Reshaping an antibody against a bacterial TolC family protein

A lysine sat amid leucines on the helical surface of the target, a bacterial TolC family protein, offering a charged tip in an otherwise greasy patch. The binder was an antibody Fv, with each chain numbered sequentially. All structures and binding effects here were computed, so however plausible they seem, none was measured.

Target sequence: SISVATFYLQVIAAKKQIEIAEVQILQTKTQLAFTRKRVDAGALPELNAAEIEAQLARDTTTLVNAQASYEQALIQLKAAINLDMATPFE

Starting antibody: VH: EVQLLESGGGLVQPGGSLRLSCAASGFTFSDYAMAWVRQAPGKGLEWVSLLSTSGGNAYYADSVKGRFTISRDNSKNTLFLQMNRLRVEDTAVYFCVRVDTYRLFVFDLWGRGTLVTVSS VL: DIQMTQSPSTLSASVGDRVTMTCRASQTVYIFLAWYQQKPGKAPKLLIYQASNLESGIPSRFSGSGSGTEFTLTISSLQPDDVATYYCQQNLLFPTFGLGTKVEIK

Folding the sequences together gives this model.
Amino acid sequence: SISVATFYLQVIAAKKQIEIAEVQILQTKTQLAFTRKRVDAGALPELNAAEIEAQLARDTTTLVNAQASYEQALIQLKAAINLDMATPFE
Amino acid sequence: EVQLLESGGGLVQPGGSLRLSCAASGFTFSDYAMAWVRQAPGKGLEWVSLLSTSGGNAYYADSVKGRFTISRDNSKNTLFLQMNRLRVEDTAVYFCVRVDTYRLFVFDLWGRGTLVTVSS
Amino acid sequence: DIQMTQSPSTLSASVGDRVTMTCRASQTVYIFLAWYQQKPGKAPKLLIYQASNLESGIPSRFSGSGSGTEFTLTISSLQPDDVATYYCQQNLLFPTFGLGTKVEIK
């Protein structure tokens, strides 16, 4: 039905948002590793690393929110499929 | 059953190349990031590389950057590690590892490992 | 890079003993710390993730605690099956591992 197709597309979109959030975290980890080496060598102040740690926390929150949205989209799709399956097949 | 199975290890001379493969089964491979971790004989564990869920983003330990390439084929449920310009210090058992990004990049499933020996 | 220091390097105890081993990070890793068990010739097995969460299928005698730079793995009553080397691992950044604590039964 139209409802099942709509919820299926929402699941696909939510899964894509999870992948984007995962890559964001990995890229922030890369920045932090590079900056931490420069801070440890005395080339940058500790504040530079602290700013990227804050960004990593925000990126982590984005991933958690994307995961929650995906789980909600899956629940909606399963409910829509169950309603279609409750309709008699001919 | 859920498992990871590595292959492609062996004996190689310094400067040589090897390609490791890791076959995944029992789970949806395309939902997970993947990693390689190695363990030199009698030594501890060292992370080598990580590849994003889609395979579009790869990350490497400094000790292997420019020499190793991680890749995956999600249609074949297979992870790869191309190792070039091998050195004696690359001698290790190489483990294929599943990365659970839902639990914020936890390394939750390990293969049995494949031995790579770099010796003249 | 974040260095992980484990102590002791070797630990001998009797069956039934409470066993404690520690892991120190060179900088804060917050709670992003995992513990693994590795028996000779086998792959590591995840025990604890995010410092204190017990992995599914792992006996409840294993527990983890700590945050920041100091972490502890505890086996409440050592069993023969627990003879292994235990590794800690941070994943705040790309992972680094400790050198391990080898647990033996005397």

That lysine, target K29, hydrogen-bonded to the backbone of light CDR3. Nearby, heavy CDR2 and CDR3 converged on target E22. Each variant was compared with the baseline, the best design up to that point, which was initially the starting antibody.

The first variant paired heavy T53H in CDR2 with heavy T101V in CDR3, replacing two threonines that hydrogen-bonded to target E22. It ranked far lower. The histidine bonded to target E19 and E22, while the valine lay against E22 and L63 without a hydrogen bond. Crowding near E22 was one possible cause, though neither swap was isolated.

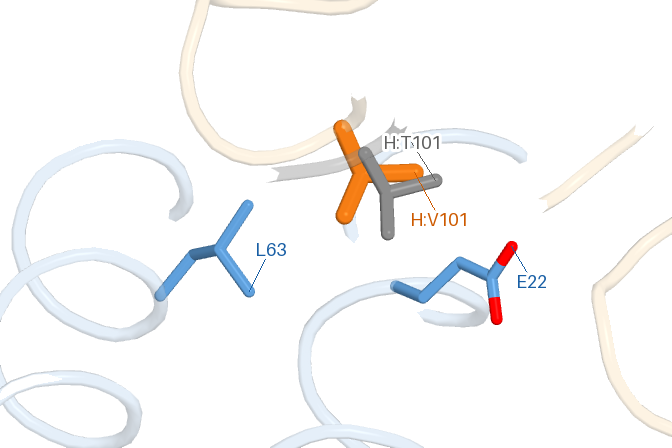
Heavy T101V is shown near target E22 and L63, with the old side chain gray, the new one orange and target residues blue. Dashes in these pictures mark polar contacts in a single prediction; the text counts only contacts that most of the models share.

Next came heavy T101S, L104Q and F105L with light L93D. On the target, heavy T101 had touched E22, heavy L104 had met T60, heavy F105 had covered E22, I25 and L26, and light L93 had rested on L32. The set was predicted to be very harmful. No reliable binding pose emerged, perhaps because several hydrophobic contacts were disturbed together.

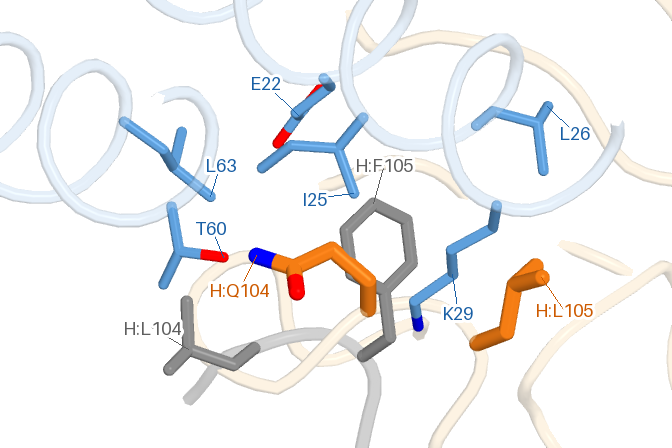
Heavy L104Q and F105L appear with target E22, I25, L26, K29, T60 and L63.

Heavy L104S alone changed the CDR3 leucine that leaned on target T60. This variant was a poorer predicted binder. Serine made no lasting contact, suggesting that it was too short and polar to fill the leucine's place.

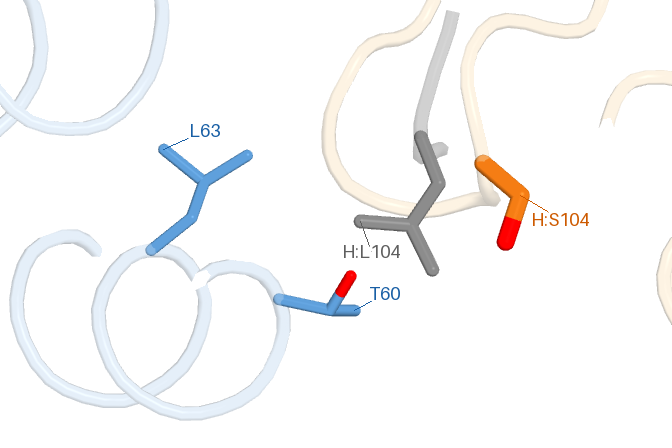
Heavy L104S is shown beside target T60 and L63.

Light Q27L and L93Y replaced a CDR1 glutamine hydrogen-bonded to target R36 and a CDR3 leucine touching target L32. The pair was predicted to be harmless but no help, and was not kept. The new leucine touched R36, while the tyrosine retained L32 and bonded to target R36 and E53. Light L92 gained contact with target L56 but lost its backbone bond to K29, so gains and losses may have cancelled.

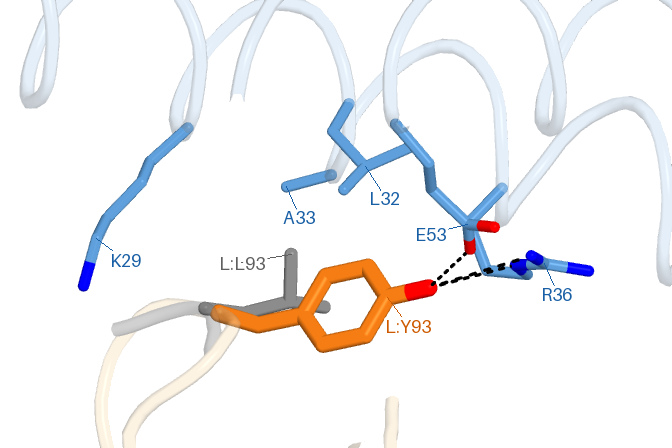
Light L93Y appears among target K29, L32, A33, R36 and E53.

Heavy F105R put arginine in place of the CDR3 ring lying across target E22, I25 and L26. The swap was expected to hurt badly. The antibody could no longer be placed with confidence, probably because a flexible, charged side chain was a poor cover for this largely nonpolar patch.

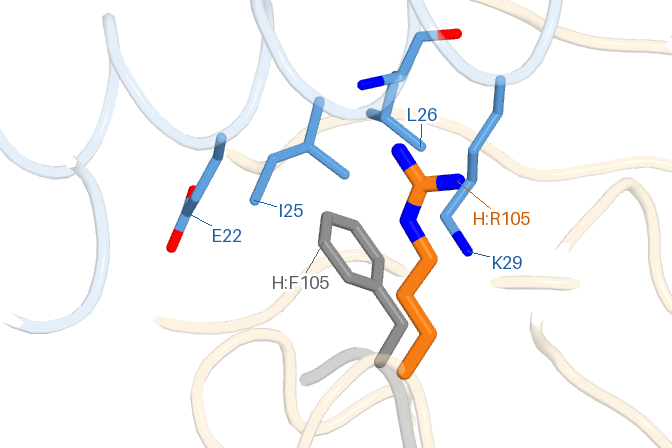
Heavy F105R is laid onto the baseline pose near target E22, I25, L26 and K29.

Another variant combined heavy Y102M and F105I with light L92V and L93V. The heavy residues had touched target Q67 and the patch around I25, respectively, while the light pair had supplied a backbone bond to target K29 and contact with L32. It was predicted to bind far worse and had no dependable pose. Losing the heavy F105 ring was a plausible contributor, but four swaps obscured the cause.

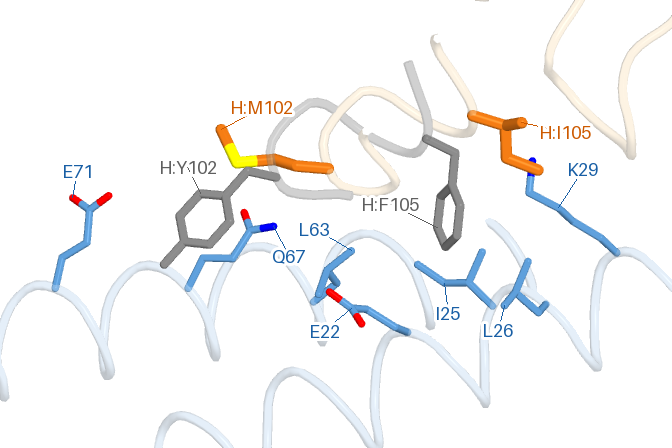
Heavy Y102M and F105I are overlaid on the baseline pose with target E22, I25, L26, K29, L63, Q67 and E71.

Heavy T101Y and light F94L altered a threonine bonded to target E22 and a phenylalanine spanning target L26, K29 and T30. Together they ranked far lower, leaving the binding geometry uncertain. Tyrosine may have been too large for its space, leucine too small, or both.

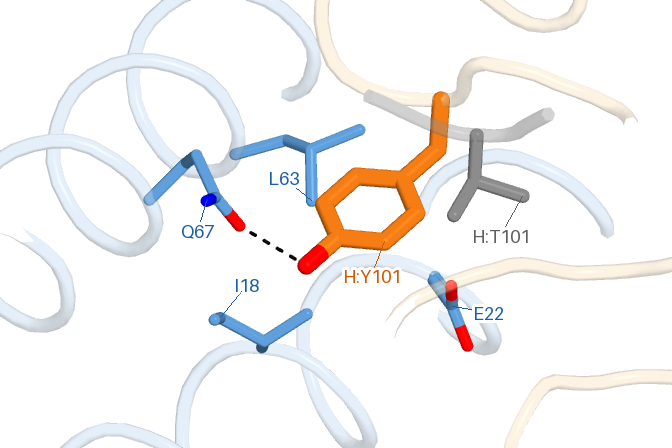
Heavy T101Y is drawn with target I18, E22, L63 and Q67.

Light L92A shortened a CDR3 residue whose backbone bonded to target K29. Predicted binding was about the same, and the baseline stayed. Alanine only grazed target K29 and L56, and light Y30 lost its hydrogen bond to target E53. Apparently neither that bond nor the leucine side chain was essential.

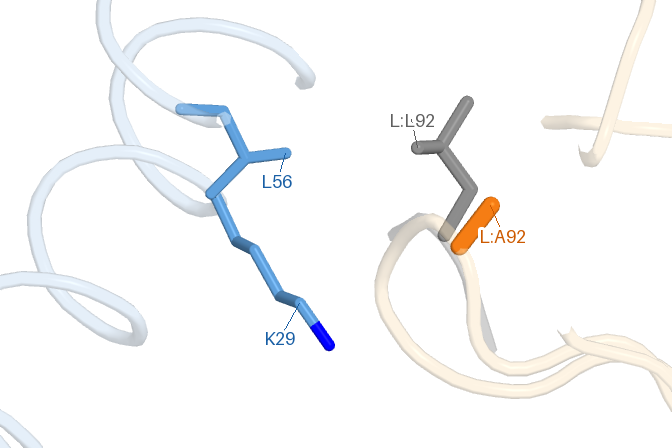
Light L92A appears beside target K29 and L56.

Light N91E changed the neighboring residue, which also held target K29 through its backbone. The result was a far poorer predicted binder with no trustworthy pose. The contacts did not explain why, but an acid placed near a lysine need not point toward it or form a salt bridge.

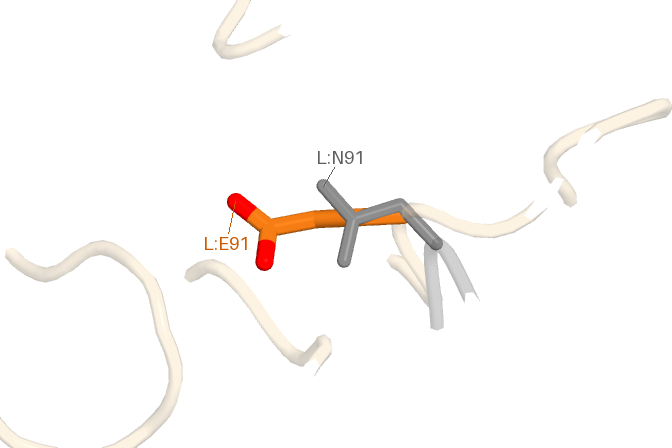
Light N91E is shown with no target residue close enough to draw.

Heavy S52T added a methyl group to a CDR2 serine that only brushed target V23 and L26. It was predicted to be helpful and became the baseline. The pose shifted: threonine nestled against target E19 and hydrogen-bonded to it, with further bonds from heavy S54 and the heavy G56 backbone. The heavy S30 backbone also reached target K15. These gains seemed to outweigh the loss of heavy L50's contact with target L26, heavy D62's salt bridge to target K37 and light Q27's bond to target R36.

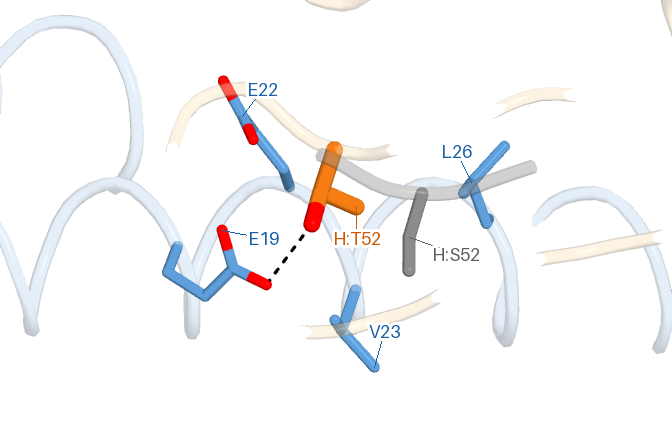
Heavy S52T is shown with target E19, E22, V23 and L26.

In the same loop, heavy T53V and G56F replaced a threonine bonded to target E22 through side chain and backbone, and a glycine whose backbone bonded to target E19. The variant ranked far lower. Both backbone bonds survived and both new side chains touched the target, but valine had no hydroxyl for E22. That loss, or strain from replacing glycine, may have been responsible.

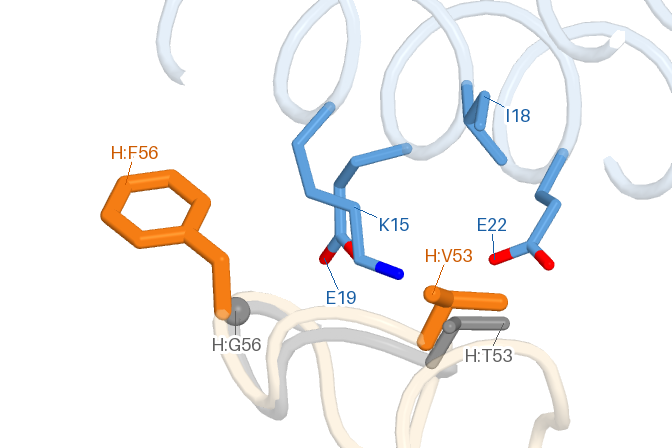
Heavy T53V and G56F appear with target K15, I18, E19 and E22.

Heavy T101N exchanged the CDR3 threonine that touched and hydrogen-bonded to target E22. It was predicted to be very harmful. Asparagine kept both interactions and added a backbone bond to target Q67, but heavy T52 and G56 lost their bonds to target E19. The longer side chain seemingly disturbed the neighboring loop.

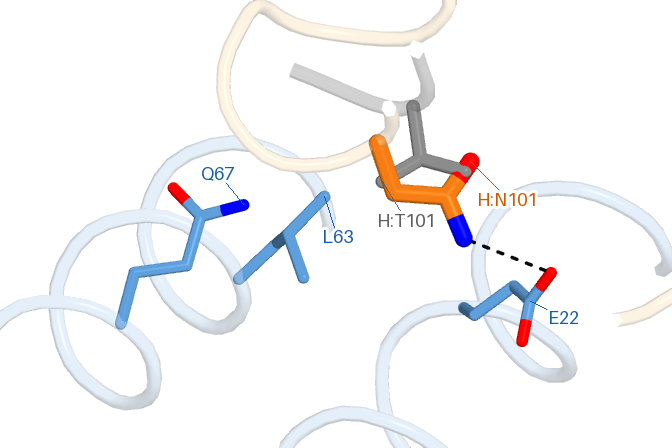
Heavy T101N is drawn beside target E22, L63 and Q67.

Heavy T53S and T101A trimmed both threonines bonded to target E22. This variant was predicted to bind better, and both swaps were carried forward. Serine preserved the bonds to E22, while alanine simply rested against it. Heavy Y102 gained contact with target V64 and light L93 with target F34, although heavy L104 left target I25. Less bulk may have allowed a closer fit, and the hydroxyl at heavy 101 appeared dispensable.

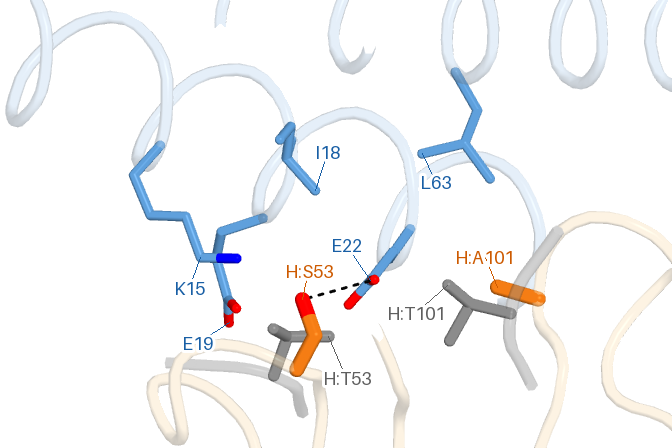
Heavy T53S and T101A are shown among target K15, I18, E19, E22 and L63.

Heavy T52K placed lysine where threonine had touched and bonded to target E19. It was expected to hurt greatly, and no convincing pose was found. Despite the complementary charge, lysine was probably too long for a position that had accommodated serine and threonine.

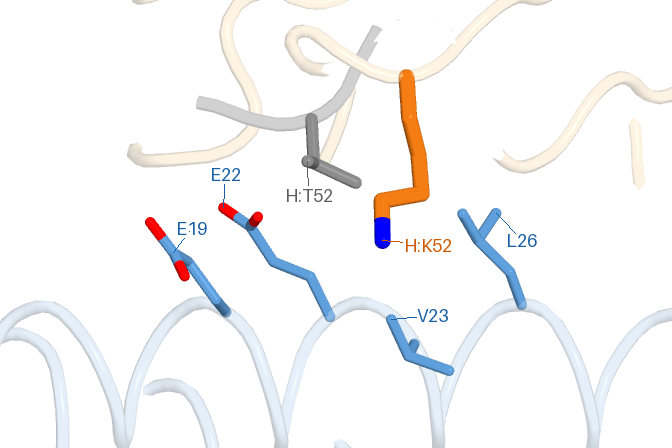
Heavy T52K appears with target E19, E22, V23 and L26.

Heavy Y102V was then combined with light Y30D, N91Y and P95Y. Heavy Y102 had lain along target L63, V64 and Q67, bonding to Q67, and light Y30 along target L32, R36 and E53, bonding to E53. Light N91 had its backbone bond to target K29, and light P95 had no consistent contact. The variant ranked higher, so all four swaps entered the baseline.

Valine retained target L63 and V64, and the CDR1 aspartate formed a salt bridge with target R36 despite sitting near the like-charged E53. Light Y91 kept the backbone bond, while light Y95 still lacked a stable partner. Heavy L50 regained target L26, heavy L104 reached target L56 and the light T28 backbone bonded to target D40, though light L93 left target F34. The salt bridge was an attractive explanation, but no swap was tested alone.

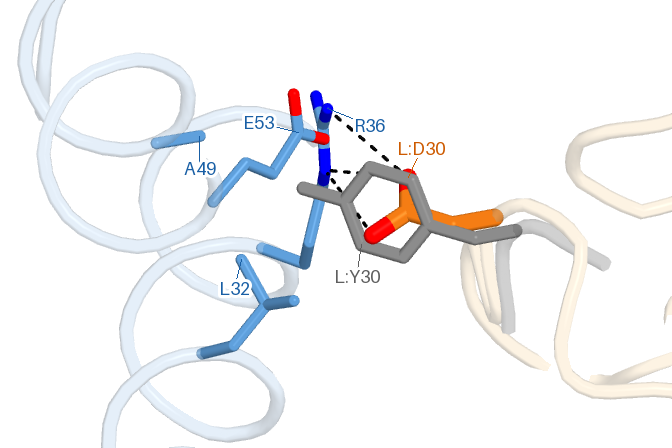
Light Y30D is shown with target L32, R36, A49 and E53.

Heavy L50R, S54G and G55A came with light F32V. Heavy L50 had touched target L26, heavy S54 had bonded to target E19, heavy G55 had skimmed E19, and light F32 had covered target K29 and L56. This was a far poorer predicted binder, without a well-defined pose. Disrupting two nonpolar contacts and a hydrogen bond at once may have been too costly.

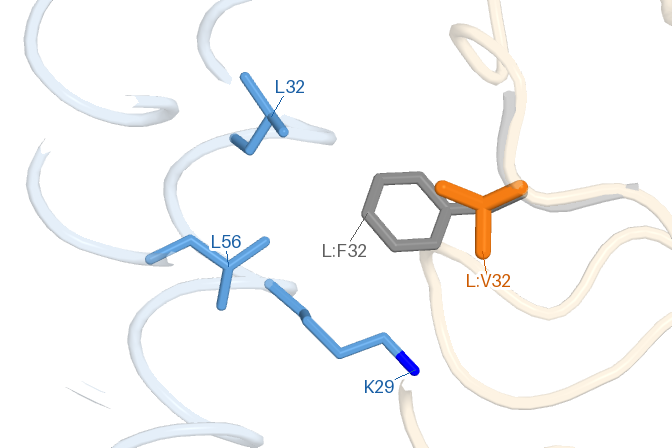
Light F32V is laid onto the baseline pose near target K29, L32 and L56.

Heavy V102K and light D30F replaced the valine on target L63 and V64 and the aspartate paired with target R36. The variant was predicted to bind worse and was set aside. Lysine touched target L63, V64 and Q67, and phenylalanine touched L32, R36 and E53. However, the salt bridge vanished, along with light T28's bonds to target D40 and light F32's contact with target K29. The broader packing apparently did not repay those losses.

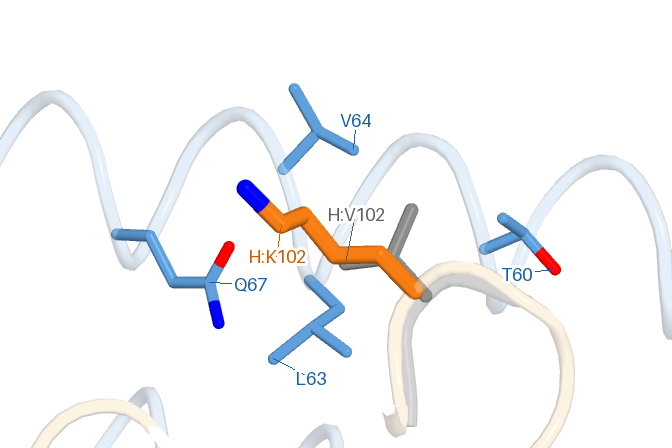
Heavy V102K appears beside target T60, L63, V64 and Q67.

The best design therefore carried heavy S52T, T53S, T101A and Y102V with light Y30D, N91Y and P95Y. It ranked far higher than the starting antibody, and its interface was predicted with confidence.

Final antibody: VH: EVQLLESGGGLVQPGGSLRLSCAASGFTFSDYAMAWVRQAPGKGLEWVSLLTSSGGNAYYADSVKGRFTISRDNSKNTLFLQMNRLRVEDTAVYFCVRVDAVRLFVFDLWGRGTLVTVSS VL: DIQMTQSPSTLSASVGDRVTMTCRASQTVDIFLAWYQQKPGKAPKLLIYQASNLESGIPSRFSGSGSGTEFTLTISSLQPDDVATYYCQQYLLFYTFGLGTKVEIK

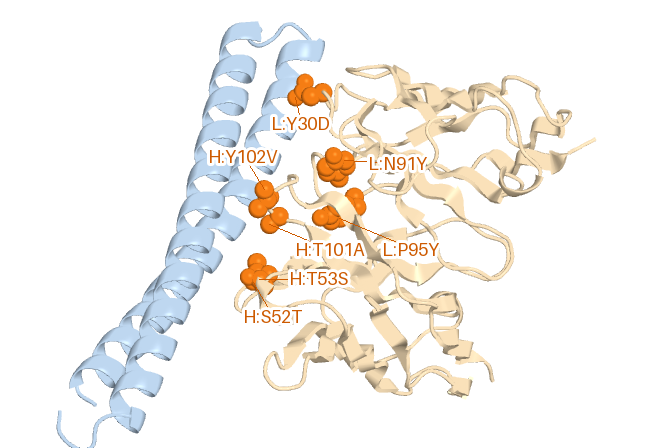
The whole final complex shows the target in pale blue, the binder in pale orange and the side chains changed from the start as orange spheres.

At the acidic end of the site, the predictions favored small hydrogen-bond donors: heavy T52, S54 and N57 for target E19, and heavy S53 for target E22, with compact heavy A101 alongside. In the middle they favored nonpolar cover, with aromatic heavy F105 on target I25 and L26, heavy L104 on target L56, and heavy V102 on target L63 and V64. Target K29 was held by the backbones of light Y91 and heavy L104 and flanked by light F32 and L92. At the other end, the favored design offered acidic light D30 to target R36 and polar light T28 to target D40, although that evidence came from combined swaps.

The predictions argued against long side chains at heavy 52 or 101, a small polar residue at heavy 104, losing the ring at heavy 105, and an acid at light 91. They favored a snug fit that preserved the neighboring hydrogen bonds over a charge added merely because its opposite lay nearby.